User: What is the target?

Model: It is an anti-sigma factor antagonist from Streptomyces, or possibly one domain of it.

User: Here are the target and the starting 64-residue minibinder.

Target: MPSARSEAYGNAYAYVVDGFTVIELHGEIDLVTAARAGPLLDAALTCPAPRVIVDLRPTAFFDCSALTLLCRSRRRALENDGRFALVCARPWHLRILRTAGLSTLLHPQATVEAVLGGGLLHPGA

Starting binder: MSRIEVAAYLIKLAGQRRRGQRLSDEEVEEGREYLRSLGLTSPEEIIEAADEWMREVIARRRAR

What does the site look like?

Model: The target offers hydrophobic residues such as Phe61, Cys64, Leu67, Trp92 and Ala100, with acidic Glu28, Asp30 and Asp63 as well as basic Arg72 and Arg75. The binder meets it mainly through helices 1 and 3. Every structure and binding effect here is a computational judgment from a predicted model of the interface, not a measurement. Each design is compared with the parent, the best binder so far.

User: What do Leu10Val and Glu48Ile do? In the binder, Leu10 rests on target Asp63 and Cys64, while Glu48 touches target Thr68 and pairs with Arg75.

Model: They are predicted to destabilize the complex greatly. Val10 has no lasting contact, Ile48 only grazes Thr68 and Arg72, and binder contacts with target Ala100 and Trp92 vanish. Shorter reach and the lost salt bridge could both contribute.

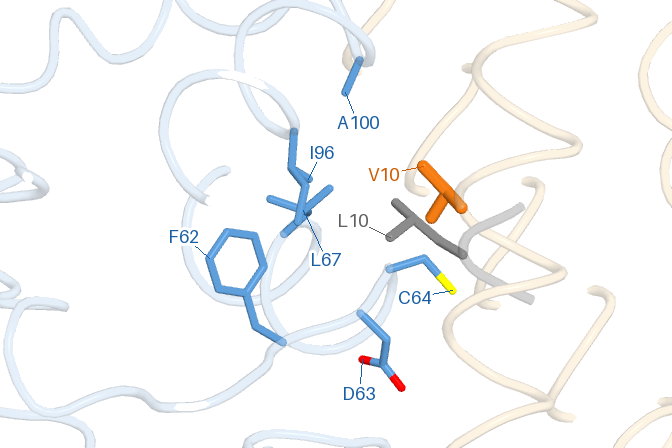
Leu10Val near target Asp63 and Cys64, with the old side chain gray, the new one orange and target residues blue. Only one of the repeated predictions is pictured each time, with dashes for its possible hydrogen bonds; the description keeps to bonds found in a majority of the models.

User: And Arg3Pro, where helix 1 meets target Ala100?

Model: Computed binding is essentially unchanged, so the parent stays. Proline keeps that contact, suggesting the charge is dispensable. Binder Arg18 also gains a salt bridge to target Asp30, without evident benefit.

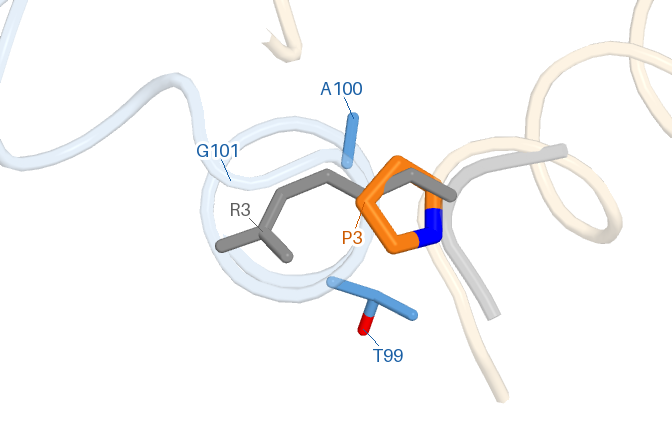
Arg3Pro beside target Thr99, Ala100 and Gly101.

User: Suppose Arg3Pro comes with Leu13Lys and Met54Arg. Leu13 lies against target Phe61, and Met54, in helix 3, skims Asp63 and Ser65.

Model: Computed binding goes up sharply, and this becomes the parent. Pro3 and Lys13 keep the old contacts, and Arg54 forms a salt bridge with Asp63. Binder Ala14 now reaches target Phe61, and Arg18 engages Asp30 and Val32. Since Arg3Pro alone is neutral, the gain probably involves Lys13, Arg54 or both, perhaps because positive charge suits this acidic region.

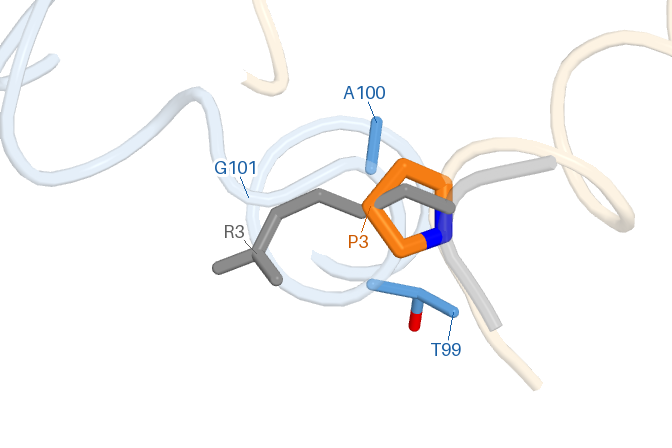
Arg3Pro with target Thr99, Ala100 and Gly101.

User: What about Ile47Leu and Glu48Lys in helix 3? Ile47 sits against target Cys64 and Leu67, and Glu48 pairs with Arg75.

Model: These are expected to reduce affinity substantially. Leu47 keeps its neighbors and adds target Leu102, but Lys48 retains only Thr68. Replacing a salt bridge with like charges is a plausible cause, though the reshaped side chain at 47 may share the blame.

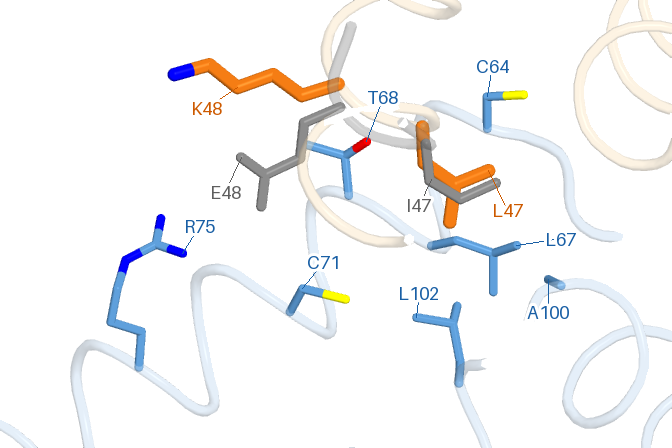
Ile47Leu and Glu48Lys near target Cys64, Leu67, Thr68 and Arg75.

User: How do Ala14Met, Arg17Gln and Arg18Glu fare? Ala14 touches target Phe61 and Asp63. Arg17, in helix 1, pairs with Glu28, and Arg18, in the following loop, with Asp30.

Model: Computed binding drops steeply. Both salt bridges disappear: Gln17 brushes target Asp30 and Thr33, and Glu18 lies against Leu31 and Val32. Met14 hardly reaches Phe61. The acidic target loop probably favors positive partners, but the mutations cannot be separated.

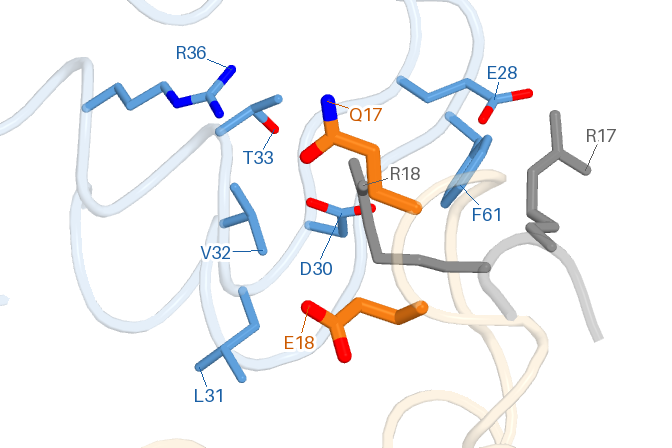
Arg18Glu and Arg17Gln near target Glu28, Asp30 and Val32.

User: Take Arg18Leu, Gln21Glu and Ile47Val. Arg18 pairs with target Asp30, loop residue Gln21 grazes Leu31 and Val32, and Ile47 meets Cys64 and Leu67.

Model: The set is predicted to destabilize the complex severely. Leu18 touches Asp30 without a salt bridge, Glu21 finds no consistent partner, and Val47 keeps the same neighbors. A more negative loop facing Asp30 may be the trouble, as may the smaller valine.

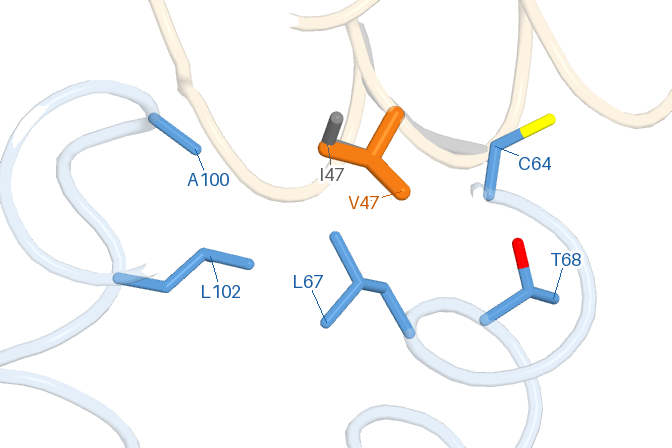
Ile47Val beside target Cys64 and Leu67.

User: What happens with Pro43Leu and Arg54Lys? Pro43, early in helix 3, rests on target Gly101, and Arg54 pairs with Asp63.

Model: Computed binding falls a long way. No reliable binding arrangement emerges, so contacts cannot explain it. Lysine preserves the charge, which casts some suspicion on the loss of proline.

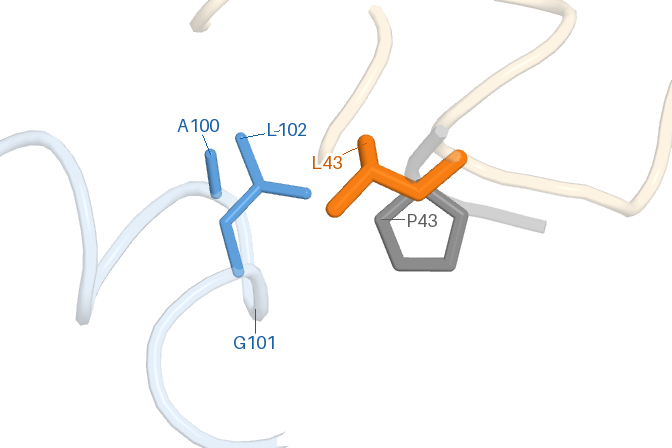
Pro43Leu near target Ala100, Gly101 and Leu102.

User: And Leu10Val with Glu44Gln? Leu10 contacts target Asp63, Cys64 and Ile96. Glu44, in helix 3, touches Cys71 and Leu105 and pairs with Arg75.

Model: A large reduction in affinity is expected. Val10 reaches only Cys64, and Gln44 keeps its packing but loses the salt bridge. Binder Pro3 also leaves target Ala100. Poorer filling and the missing charge are both plausible causes.

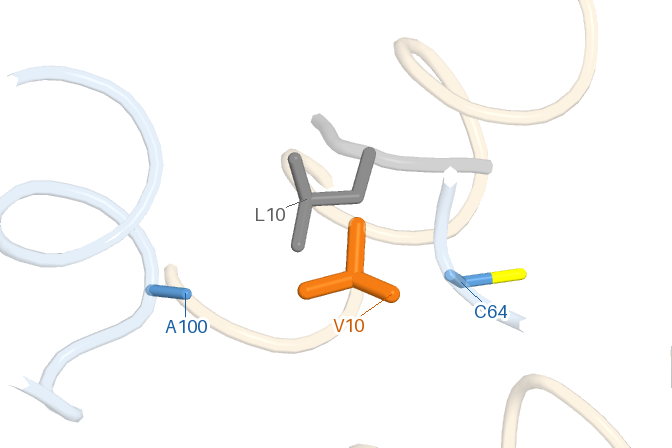
Leu10Val near target Cys64 and Ala100, with the old binder laid onto the new pose.

User: What of Met1Phe and Leu10Gly? The terminal Met1 just brushes target Thr99, and Leu10 sits among Asp63, Cys64 and Ile96.

Model: They are predicted to destabilize the complex strongly. Neither new residue holds a contact, and helix 1 loses its contacts with target Ala100 and Trp92, along with that of Lys13 with Phe61. Glycine probably leaves a gap and may weaken the helix.

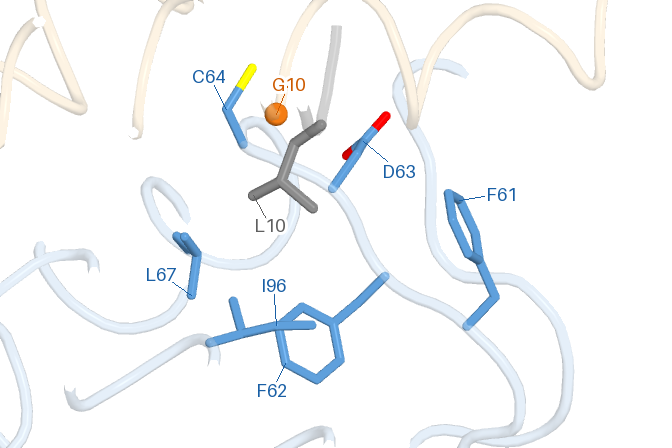
Leu10Gly near target Asp63, Cys64 and Ile96.

User: Consider Pro3Leu, Pro43Glu and Arg55Glu. The prolines touch target Ala100 and Gly101, respectively, and Arg55, in helix 3, lies against Leu31.

Model: Computed binding goes down heavily. The binder has no dependable placement, leaving the cause open. One possibility is that the added negative charge suits this surface poorly.

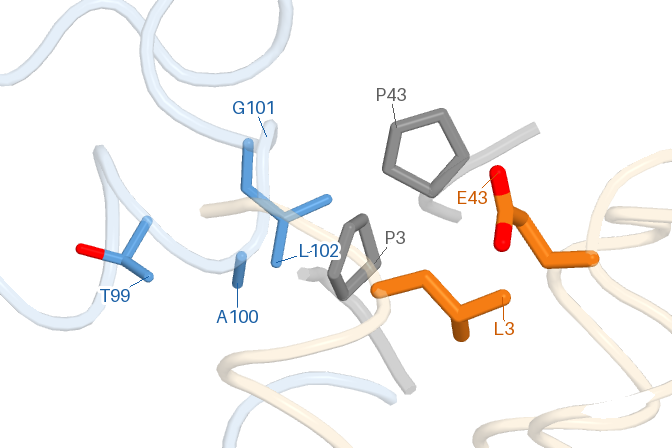
Pro43Glu and Pro3Leu near target Ala100 and Gly101, with the variant laid onto the parent's pose.

User: What does Pro43Trp do alone, at that contact with target Gly101?

Model: It is expected to reduce affinity drastically. The modelled pose is uncertain, but this time a single mutation is responsible. As with leucine and glutamate, a larger side chain may not fit so close to the target backbone, or proline may help shape the start of helix 3.

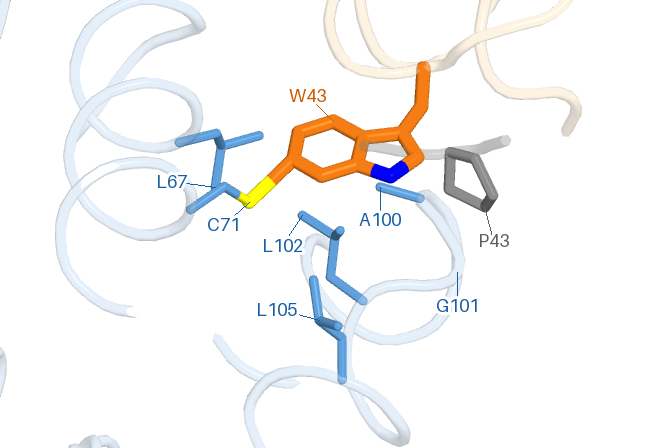
Pro43Trp near target Gly101, Leu102 and Leu105.

User: And Arg54Gln alone? Arg54 has the salt bridge with target Asp63.

Model: This is predicted to stabilize the complex, and it becomes the parent. Gln54 only skims Asp63 and Ser65, while binder Gln21 gains a hydrogen bond to target Asp30. The salt bridge therefore seems unnecessary. Glutamine may let the neighboring loop settle better, though its own contacts do not explain the gain.

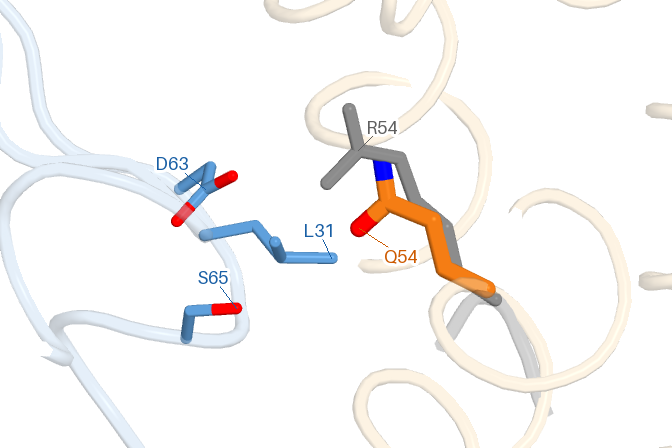
Arg54Gln beside target Leu31, Asp63 and Ser65.

User: How about Met1Ser and Gln21Leu? Met1 grazes target Thr99, and Gln21 now has that hydrogen bond to Asp30.

Model: Computed binding goes up, and both mutations are carried forward. Ser1 has no regular partner, while Leu21 nestles against target Asp30, Leu31 and Val32. Binder Glu52 gains a salt bridge to target Arg72, and Gln54 meets Leu31. Covering the hydrophobic part of that target loop is the likeliest reason, although Leu21 is not tested alone.

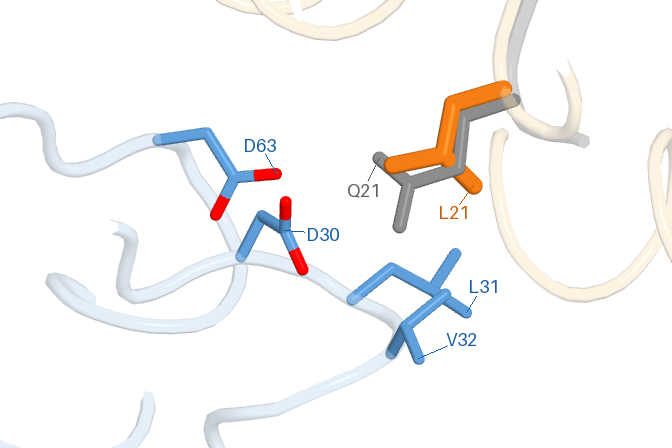
Gln21Leu with target Asp30, Leu31 and Val32.

User: What follows from Val6Leu and Arg18Glu? Val6, in helix 1, touches target Thr99 and Ala100, and Arg18 engages Asp30 and Val32.

Model: The pair is expected to reduce affinity considerably. Leu6 adds target Ile96, but Glu18 sits near the like-charged Asp30, and binder Leu21 loses its contacts. Repulsion probably pushes the loops apart, although a cost from Leu6 cannot be excluded.

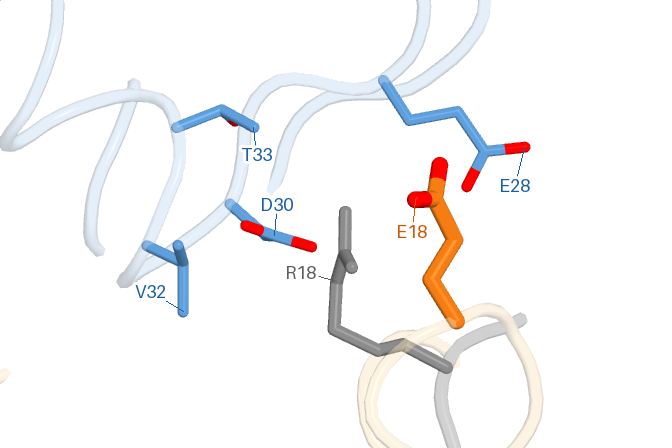
Arg18Glu near target Glu28, Asp30 and Val32.

User: And Glu44Arg with Gln54Asn? Glu44 pairs with target Arg75, and Gln54 rests on Leu31.

Model: A major destabilization of the complex is predicted. There is no trustworthy pose to inspect. Arg44 would face another arginine, a reasonable suspect, and the shorter Asn54 might also matter.

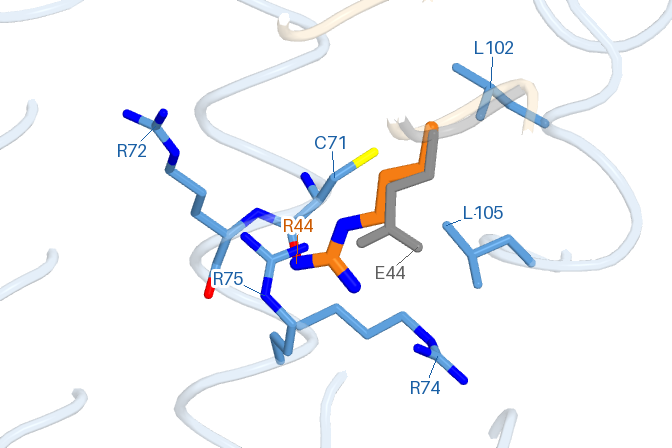
Glu44Arg near target Cys71, Arg72 and Arg75, with the variant laid onto the parent's pose.

User: What about Val6Gln, Glu44Trp and Asp51Trp? Val6 touches target Thr99 and Ala100, and Glu44 pairs with Arg75. Asp51, in helix 3, contacts Cys64 and Thr68 and hydrogen-bonds to Ser65.

Model: Computed binding plunges. The binder cannot be placed with confidence, so any reason is tentative. Bulky rings may crowd the target helix while removing the salt bridge and hydrogen bond.

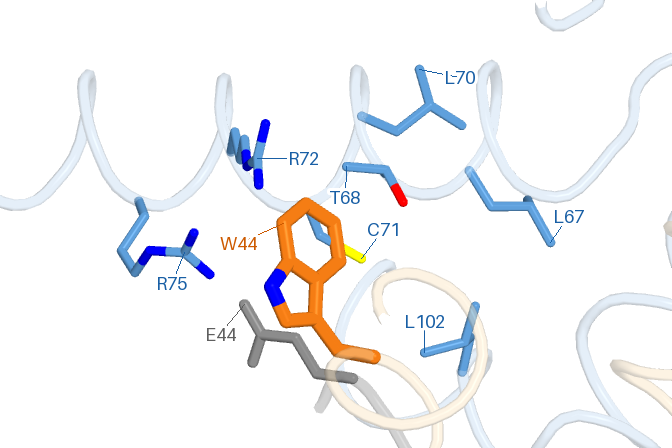
Glu44Trp near target Cys71 and Arg75, with the variant laid onto the parent's pose.

User: How do Tyr9Phe and Glu56Arg compare? Tyr9, in helix 1, lies against target Trp92, while Glu56, in helix 3, has no consistent partner.

Model: Affinity is expected to stay about level, so the parent is kept. Phe9 still meets Trp92, and Arg56 remains unengaged. The ring apparently serves without its hydroxyl.

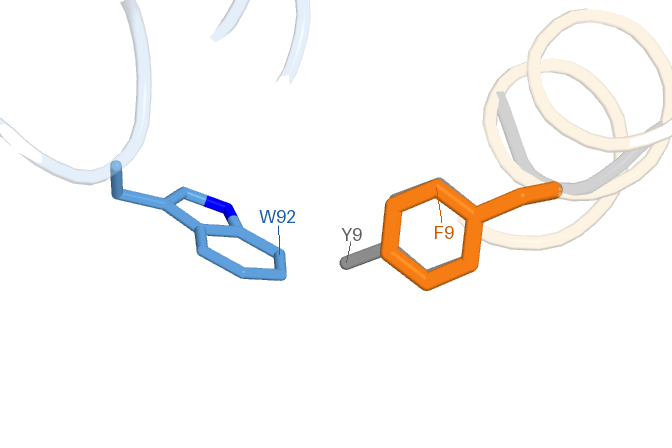
Tyr9Phe beside target Trp92.

User: Take Ala14Phe, Glu52Pro and Arg55Ile. Ala14 touches target Phe61 and Asp63, Glu52 pairs with Arg72, and Arg55 contacts Leu31 and hydrogen-bonds to Ser65.

Model: These are predicted to destabilize the complex markedly. No convincing pose shows why. Phenylalanine may be too large at 14, proline may disrupt helix 3, and isoleucine cannot supply the hydrogen bond.

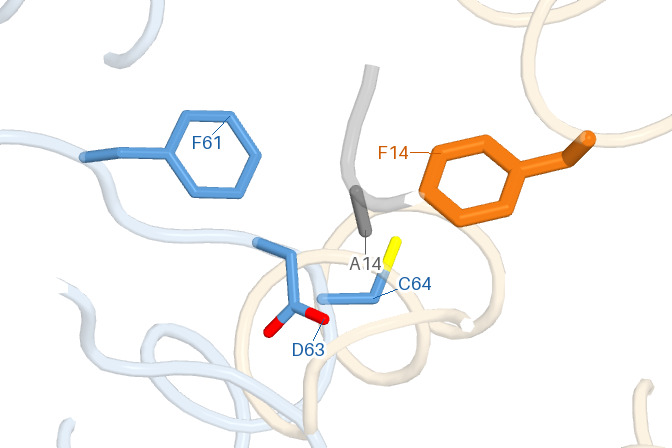
Ala14Phe near target Phe61, Asp63 and Cys64, with the variant laid onto the parent's pose.

User: And Ala7Ser with Leu10Met in helix 1? Ala7 grazes target Cys64, and Leu10 contacts Asp63, Cys64 and Ile96.

Model: Computed binding holds roughly steady, and the parent stays. Ser7 still skims Cys64, while Met10 touches target Phe62, Asp63, Cys64 and Leu67. Methionine seems long enough to fill the space that valine and glycine leave open.

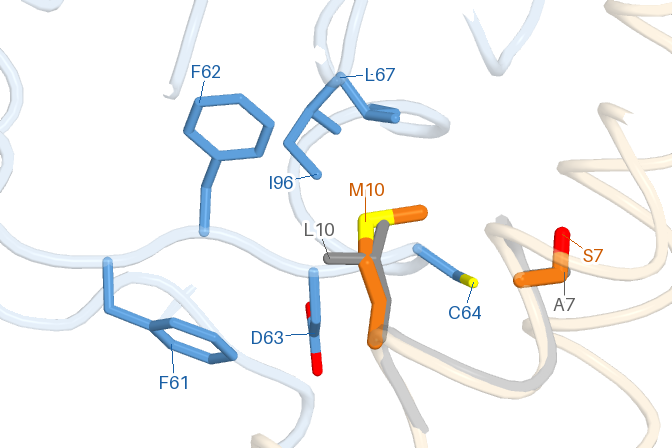
Leu10Met and Ala7Ser near target Phe62, Asp63, Cys64 and Leu67.

User: Which design is best overall?

Model: It carries Met1Ser, Arg3Pro, Leu13Lys, Gln21Leu and Met54Gln relative to the start. Its computed binding is far higher, and its interface is predicted with confidence.

Best binder: SSPIEVAAYLIKKAGQRRRGLRLSDEEVEEGREYLRSLGLTSPEEIIEAADEWQREVIARRRAR

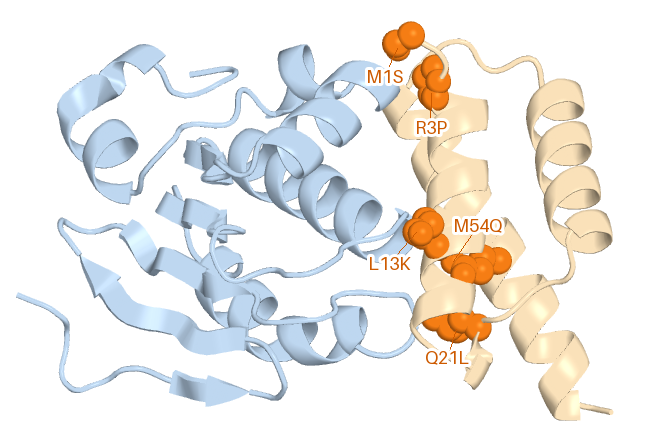
The whole final complex, with the target pale blue, the binder pale orange and side chains that differ from the start as orange spheres.

User: What does this target want from a binder?

Model: Along helix 1, the predictions favor leucine or methionine at 10 against target Cys64, an aromatic ring at 9 against Trp92, and a small residue at 14, with Lys13 beside Phe61. Binder Arg17 and Arg18 complement target Glu28 and Asp30, while Leu21 covers Leu31 and Val32.

Along helix 3, they favor Pro43 against target Gly101, Ile47 against Cys64 and Leu67, and acids at 44, 48 and 52 facing Arg75 and Arg72. Binder Asp51 and Arg55 hydrogen-bond to target Ser65, and glutamine outdoes arginine at 54.

They disfavor shortening binder residue 10, adding bulk at 14 or 43, and putting like charges opposite target Asp30 or Arg75. Most of these preferences come from combined mutations, so the single changes at 43 and 54 give the most direct evidence.